The target is the sulfur carrier protein ThiS from Thiotrichaceae.

Target sequence: MKRESIFRNLLSIMKVSINNSIKELDNPISVLRALESLGYKNITMLGVAVNQVFIPKDQWADTYLQENDQVDILNPISGG

Starting binder sequence: SSEKLDEFKEFLANVAFYNSARLINIAKKGGKITEEQVKAAIDDFVDSFAAHYAKQFGVPAEEVDEKLKKEVKREVKERLSKKGIFKFENLDQ

In silico complex, binder last:
């Protein structure tokens, strides 16, 4: 029951929705690390919302995803 | 030059407006979005887009200052209000 069992539960895989597609990510993982893990590049241009709440870029490293979170990642587009 | 800077500001306002409108549409699906959240998104978009696109417009980094960004952010808020997408209590805040 053991410390090993508890430790394994803390380092598990979780499912989150990324742009309406389910992805498996390490648990725990920050928004920043999730973007990197999913292969996003030039991330300074992205917009991110978690459960319809905007997460500013300076909070990505300290914002952790939860099981079944809905993440919307916006690639910038010009309107002109 | 003044012409390059005006083109840059117009581009920033346009791209930040469009992407802020997209964010507001996403938030409407999940309920309500607060004015504070919309302002935070506008700030984040304008700051990052200004840093990213300045070179393309021939605008030196030292000319991408807080005054310029504040003017663009105000313009974005005005456009969102005029289009009926979001209503702000004070465009300067």
């Amino acid at each position: 029951m053991k410390r090993e069992s508890i430790f394994r539960n803390l380092l598990s895989i979780m499912k989150v929705s990324i742009n309406n597609s389910i992805k498996e990510l390490d648990n725990p993982i920050s928004v920043l690390r999730a973007l990197e893990s999913l292969g996003y590049k030039n991330i300074t241009m992205l917009g991110v919302a978690v459960n319809q709440v905007f997460i500013p870029k300076d909070q990505w490293a300290d914002t952790y995803l939860q099981e079944n979170d809905q993440v919307d990642i916006l690639n910038p587009i010009s309107g002109g | 030059s003044s012409e390059k800077l005006d083109e840059f500001k117009e581009f920033l306002a346009n791209v930040a407006f469009y992407n802020s409108a997209r964010l507001i549409n996403i938030a409407k699906k999940g309920g309500k979005i607060t004015e504070e959240q919309v302002k935070a998104a506008i700030d984040d978009f304008v700051d990052s887009f200004a840093a990213h696109y300045a070179k393309q417009f021939g605008v030196p980094a030292e000319e991408v200052d807080e005054k310029l960004k504040k003017e663009v952010k105000r313009e974005v808020k005005e456009r969102l209000s005029k289009k009926g997408i979001f209503k702000f209590e004070n465009l300067d805040q």

All structures and outcomes described here come from a structure prediction model, not from measurement, and real binding may differ.

## Trial 1: N25->E

The mutation N25->E, in the binder's first helix, ranks far lower than the starting design. N25 has no steady contact with the target, yet with glutamate there the model cannot place the binder reliably. The added negative charge may matter, but the contacts do not explain the drop. The starting design remains the parent.

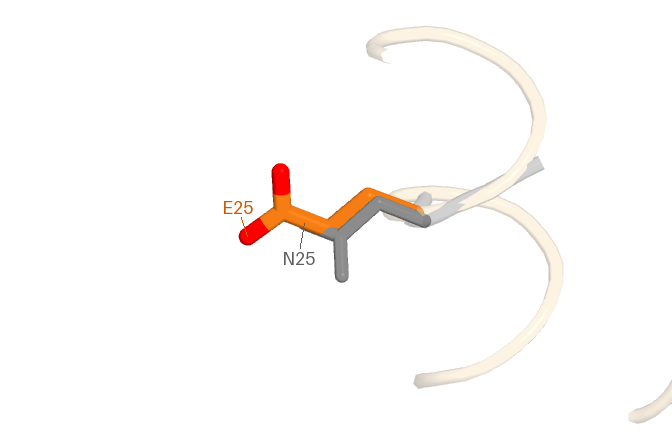
N25->E, with no target residue near enough to draw; in the close-ups the old side chain is gray, the new one orange and target residues blue. Here and below, any dashes link polar atoms that lie close in one sampled model; the text counts only contacts that most of the models share.

## Trial 2: H52->N

With H52->N in the second helix, computed binding goes down. Both histidine and asparagine lie against the target's M45, and the smaller amide may cover that methionine less well than a ring does here. The binder's L23, I26 and A40 pick up contacts with the target's L74, Q52 and F54, respectively, but these do not make up the difference.

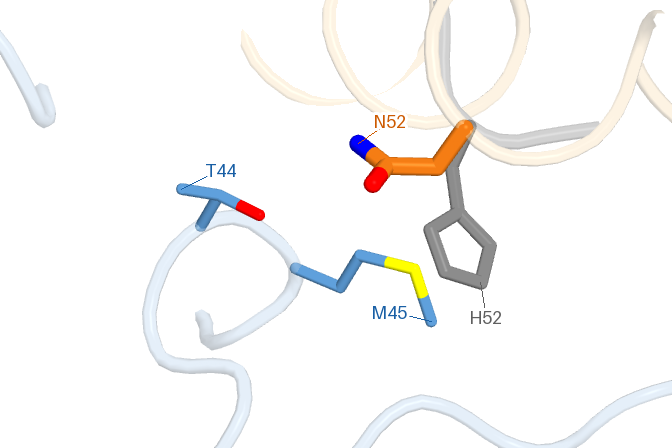
H52->N, shown with target residues T44 and M45.

## Trial 3: S48->G

S48->G ranks about level with the parent. The serine, in the second helix, rests against the target's K57, whereas glycine only grazes the target's T44 and M45. Meanwhile the binder's A40 settles against the target's F54, and the backbone of binder D44 forms a hydrogen bond to K57. The serine side chain seems dispensable in this setting, but removing it brings no gain, so it stays.

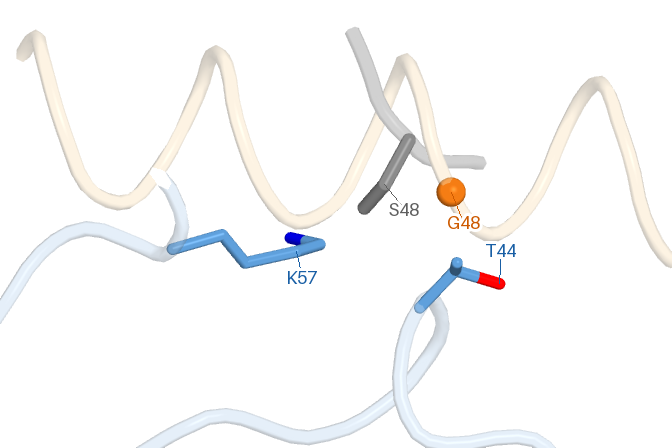
S48->G, shown with target residues T44 and K57.

## Trial 4: Y18->G

Computed binding falls sharply with Y18->G. The tyrosine reaches from the first helix to I77, near the target's C-terminus, and without it no dependable binding arrangement emerges. Glycine both removes the side chain and tends to destabilize helices, so this trial cannot separate a lost contact from a loosened helix.

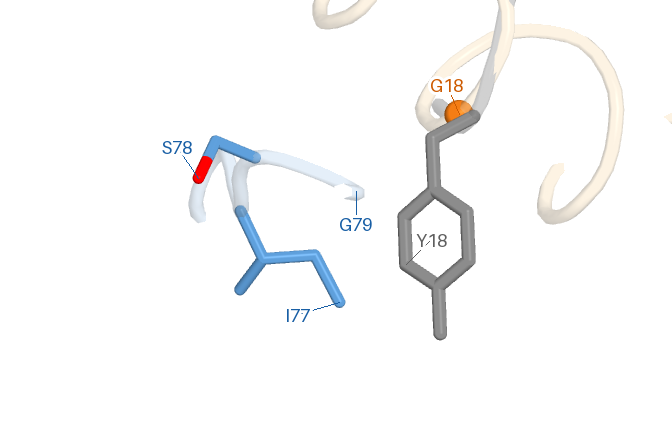
Y18->G laid onto the parent's pose, with target residues I77, S78 and G79.

## Trial 5: A41->T

A41->T ranks far below the parent. The alanine's methyl group, on the second helix, sits against the target's F54, while the threonine variant has no well-defined placement on the target. Threonine is larger, partly polar and branched close to the backbone, so a plausible reading is that it does not fit this snug spot against an aromatic ring.

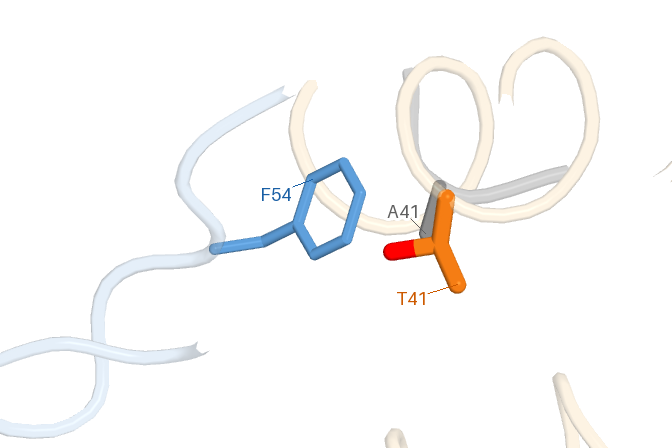
A41->T, shown with target residue F54.

## Trial 6: A40->V

One position earlier, A40->V ranks higher than the parent. Alanine only brushes the target's F54, but valine presses against both F54 and P56, and the binder's D44 now touches P56 too. The two extra methyl groups probably fill open space over this nonpolar patch. Neighboring alanines can evidently have quite different room to grow. This design becomes the parent.

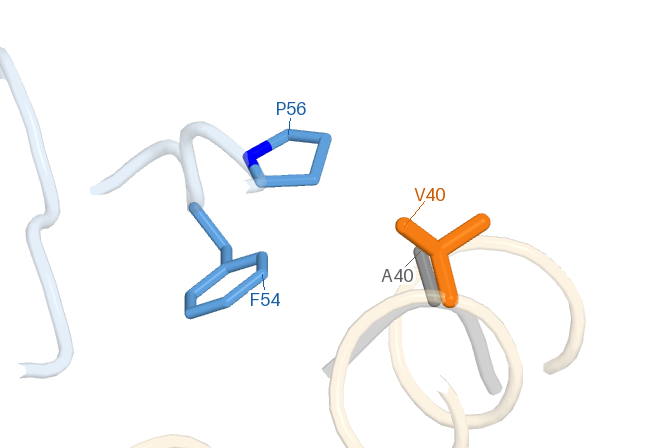
A40->V, shown with target residues F54 and P56.

## Trial 7: F45->W

F45->W sends computed binding far down. From the second helix, the phenylalanine lies against the target's G47 and F54; tryptophan keeps both contacts and also reaches L74. Elsewhere, however, binder Y18 loses the target's G79, binder N19 loses P76, and binder S48 loses a hydrogen bond it makes in this parent to the backbone of target T44. The larger ring appears to gain its local contact by disturbing the surrounding fit.

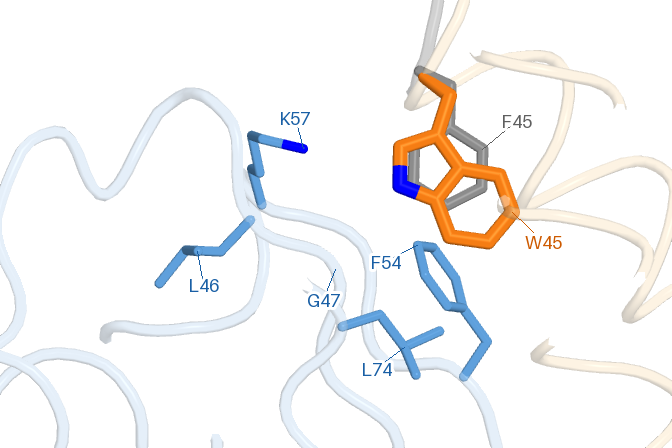
F45->W, shown with target residues L46, G47, F54, K57 and L74.

## Trial 8: V15->A

The V15->A variant ranks much lower. Valine, in the first helix, touches S78 in the target's tail, and once it is trimmed to alanine the model is unsure where the binder sits. One modest contact hardly accounts for so large a change. The valine may also support the binder's own fold, though the contacts do not establish that.

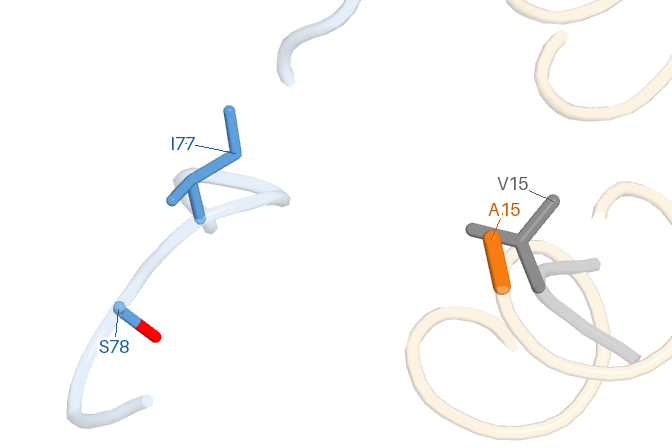
V15->A, shown with target residues I77 and S78.

## Trial 9: Y18->F

Computed binding goes down with Y18->F, which removes only a hydroxyl group. In this parent the tyrosine lies along the target's S78 and G79, while phenylalanine makes no consistent target contact. The binder's F45 also loses its contact with target G47, and S48 its hydrogen bond to the backbone of target T44. An aromatic ring alone is not enough, perhaps because a polar tip suits this spot beside the target's tail.

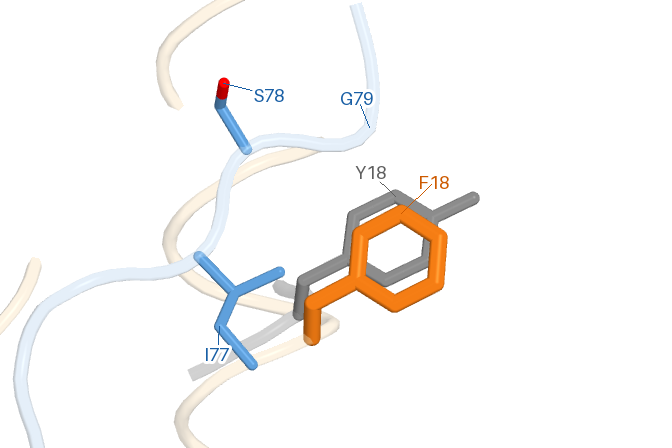
Y18->F, shown with target residues I77, S78 and G79.

## Trial 10: D44->E

Lengthening a side chain in the second helix, D44->E raises computed binding. Aspartate touches the target's F54, P56 and K57, forming both a salt bridge with K57 and a hydrogen bond to its backbone. Glutamate retains the P56 and K57 contacts and that hydrogen bond, but loses F54 and the salt bridge.

Elsewhere, the backbone of binder G30 gains a hydrogen bond to target Q52, and binder S48 meets target M45 while binder Y53 leaves it. The longer side chain may let the binder settle more comfortably while still reaching the K57 backbone; glutamate also favors helices more than aspartate does. The new parent carries A40->V/D44->E.

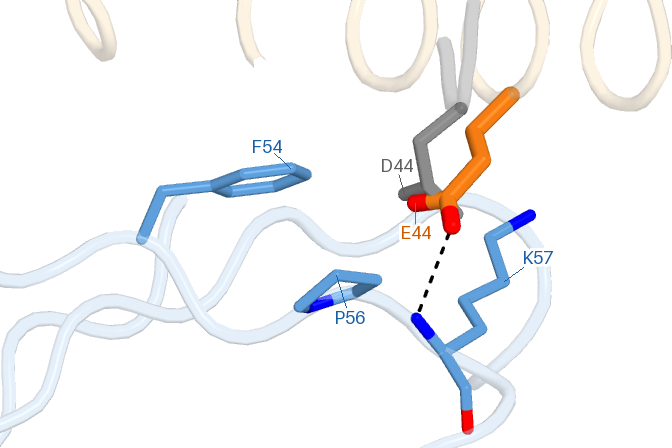
D44->E, shown with target residues F54, P56 and K57.

## Trial 11: N19->K

N19->K ranks far lower than this parent. The asparagine, in the first helix, touches the target's P76 and hydrogen bonds to the backbone of I77. With lysine, the model finds no convincing way to seat the binder. A positive charge may be costly against this largely nonpolar stretch of the target.

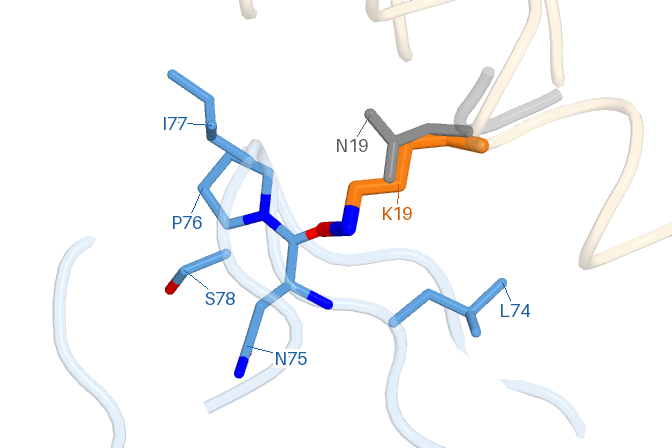
N19->K, shown with target residues L74, N75, P76, I77 and S78.

## Trial 12: F45->I

With F45->I, computed binding drops steeply. The parent's phenylalanine lies over the target's G47, whereas isoleucine touches F54 instead and the binder adopts a different pose. Glycine has no side chain, so it leaves a shallow surface that a flat ring can cover. Taken with the tryptophan result, this suggests that the position needs a particular size and shape as well as hydrophobicity.

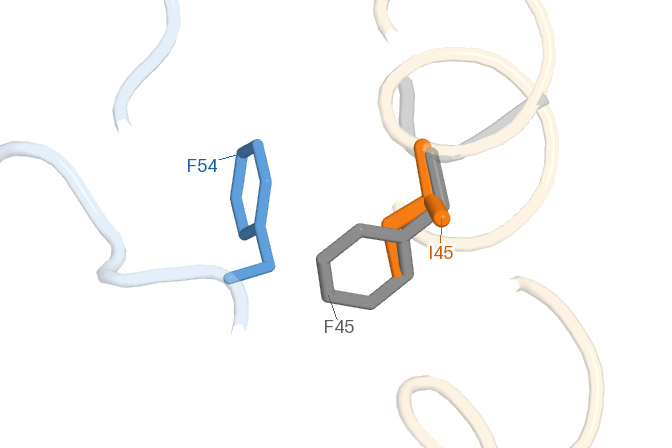
F45->I, with the parent binder laid onto the new pose and target residue F54 drawn.

## Trial 13: Y18->G

Tried on the current parent, Y18->G again ranks far lower. The tyrosine's only target contact is now G79, yet replacing it with glycine still leaves the binder's placement uncertain. The same result with different tyrosine contacts hints that glycine's effect on the helix matters more than any one partner on the target.

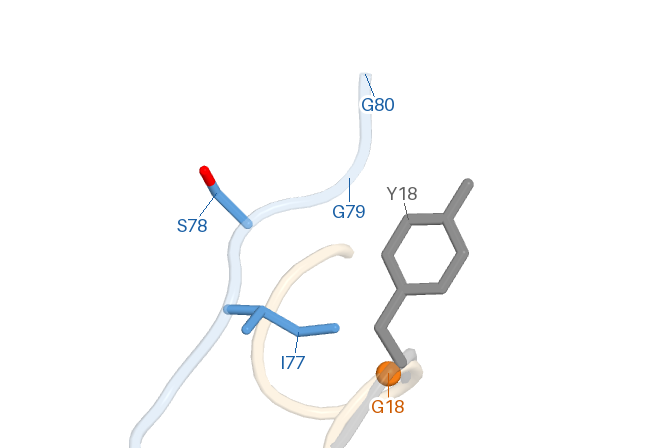
Y18->G laid onto the parent's pose, with target residues I77, S78, G79 and G80.

## Trial 14: Y18->E

Y18->E leaves computed binding essentially unchanged. Glutamate gives up the contact with target G79 and makes no lasting one of its own, and binder N19 loses its hydrogen bond to the backbone of target I77. Neither interaction seems essential here. A polar, helix-compatible residue at position 18 would fit all the variants tried, although phenylalanine was tested on an earlier parent. Tyrosine is retained.

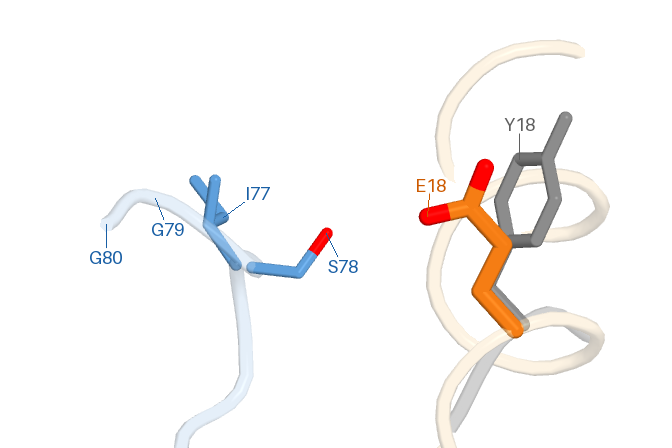
Y18->E, shown with target residues I77, S78, G79 and G80.

## Trial 15: N19->E

The mutation N19->E ranks far below the parent. Glutamate still touches the target's P76, but the hydrogen bond to the I77 backbone disappears, and binder R22 also loses contact with I77. Since that hydrogen bond was lost at little cost in the previous trial, the charge is the likelier culprit. Position 19 has now fared badly with a charge of either sign.

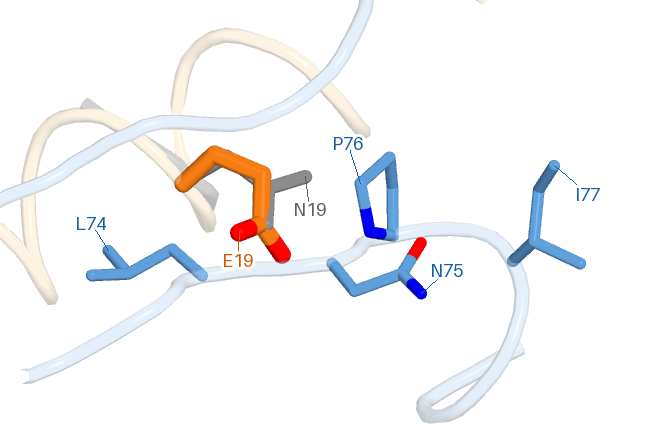
N19->E, shown with target residues L74, N75, P76 and I77.

## Trial 16: E44->N

Computed binding goes far down with E44->N. The glutamate lies against the target's P56 and K57 and hydrogen bonds to the K57 backbone, while the asparagine variant yields no reliable pose. Asparagine is about the size of the original aspartate, so shortness alone is an unlikely explanation. A negative charge near this lysine and its backbone NH probably matters even without a salt bridge.

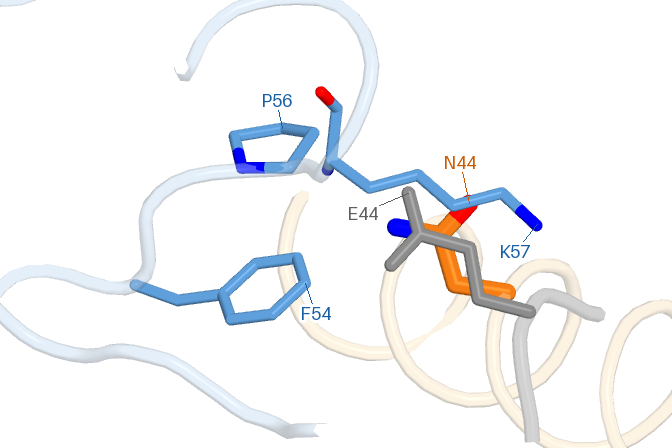
E44->N, shown with target residues F54, P56 and K57.

## Trial 17: N19->M

N19->M ranks higher than the parent. Methionine gives up asparagine's hydrogen bond to the backbone of target I77, but spreads across the target's L74, N75 and P76. Binder Y53 regains its contact with target M45, while binder R22 loses I77. A flexible, uncharged side chain seems to suit this mostly nonpolar surface, where the similarly long but charged lysine and glutamate ranked far lower. The parent now carries N19->M/A40->V/D44->E.

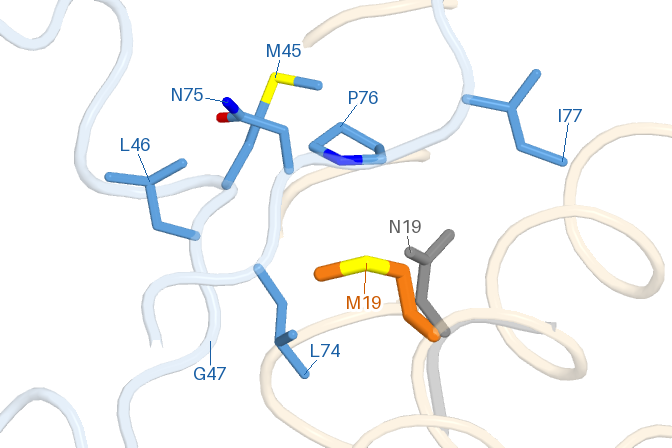
N19->M, shown with target residues M45, L46, G47, L74, N75, P76 and I77.

## Trial 18: H52->N

On this parent, H52->N ranks about the same. Asparagine keeps the histidine's contact with target M45 and adds a hydrogen bond to target N42. That bond was absent in trial 2, where the same mutation ranked lower, and it may offset the loss of the ring. A mutation's effect can depend on the rest of the binder. Histidine stays.

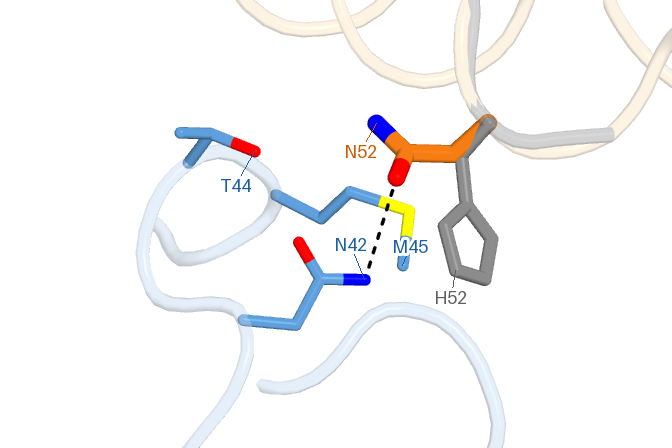
H52->N, shown with target residues N42, T44 and M45.

## Trial 19: G30->S

G30->S makes little difference to computed binding. Glycine, in the first helix, hydrogen bonds through its backbone to the target's Q52. Serine touches Q52 and hydrogen bonds to that residue's backbone, and binder K29 gains a contact with Q52 as well. These extra contacts bring no clear benefit, perhaps because exposed polar groups interact about as well with water. The mutation is not carried forward.

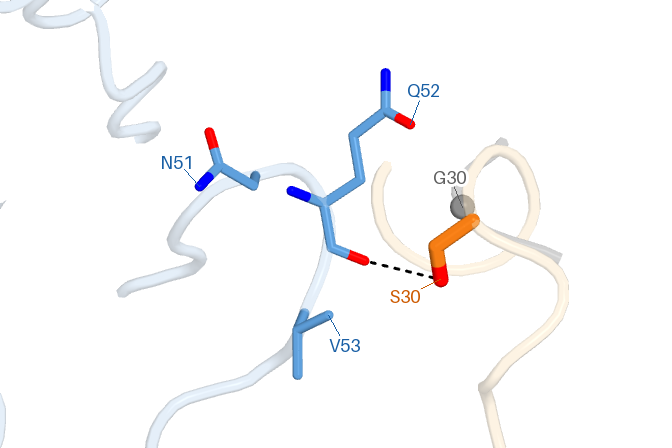
G30->S, shown with target residues N51, Q52 and V53.

## What the predictions favor

The best design is the one from trial 17, carrying N19->M/A40->V/D44->E. It ranks far higher than the starting design, and its interface is predicted with confidence.

Final binder sequence: SSEKLDEFKEFLANVAFYMSARLINIAKKGGKITEEQVKVAIDEFVDSFAAHYAKQFGVPAEEVDEKLKKEVKREVKERLSKKGIFKFENLDQ

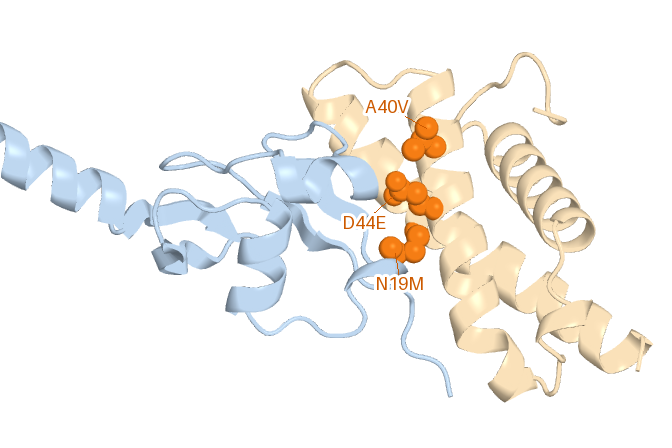
The whole final complex, with the target in pale blue, the binder in pale orange and the side chains that differ from the start as orange spheres.

The predictions favor two helices that cover the target's nonpolar patches closely. On the first helix, binder position 19 does best with an uncharged, flexible methionine over the target's L74, N75 and P76. Binder L23 covers target F54 and L74, binder I26 reaches target Q52, D72 and L74, and binder R22 hydrogen bonds to the backbone of target N75. These three were never mutated, so their roles rest on modelled contacts alone.

On the second helix, the target's F54 and P56 are best served by valine at binder position 40 beside a small alanine at 41. Position 44 favors an acid, preferably glutamate, reaching the backbone of target K57, and position 45 favors phenylalanine over target G47. The binder's S48, F49, H52 and Y53 gather around target M45, with F49 also touching P76. Positions 30 and 48 accept either glycine or serine, and 52 accepts asparagine in the final design.

The predictions argue against a charge at binder position 19, asparagine at 44, threonine at 41, and tryptophan or isoleucine at 45. They also disfavor glycine or phenylalanine at 18, alanine at 15 and glutamate at 25, even though none of these three positions makes a steady target contact in the final design.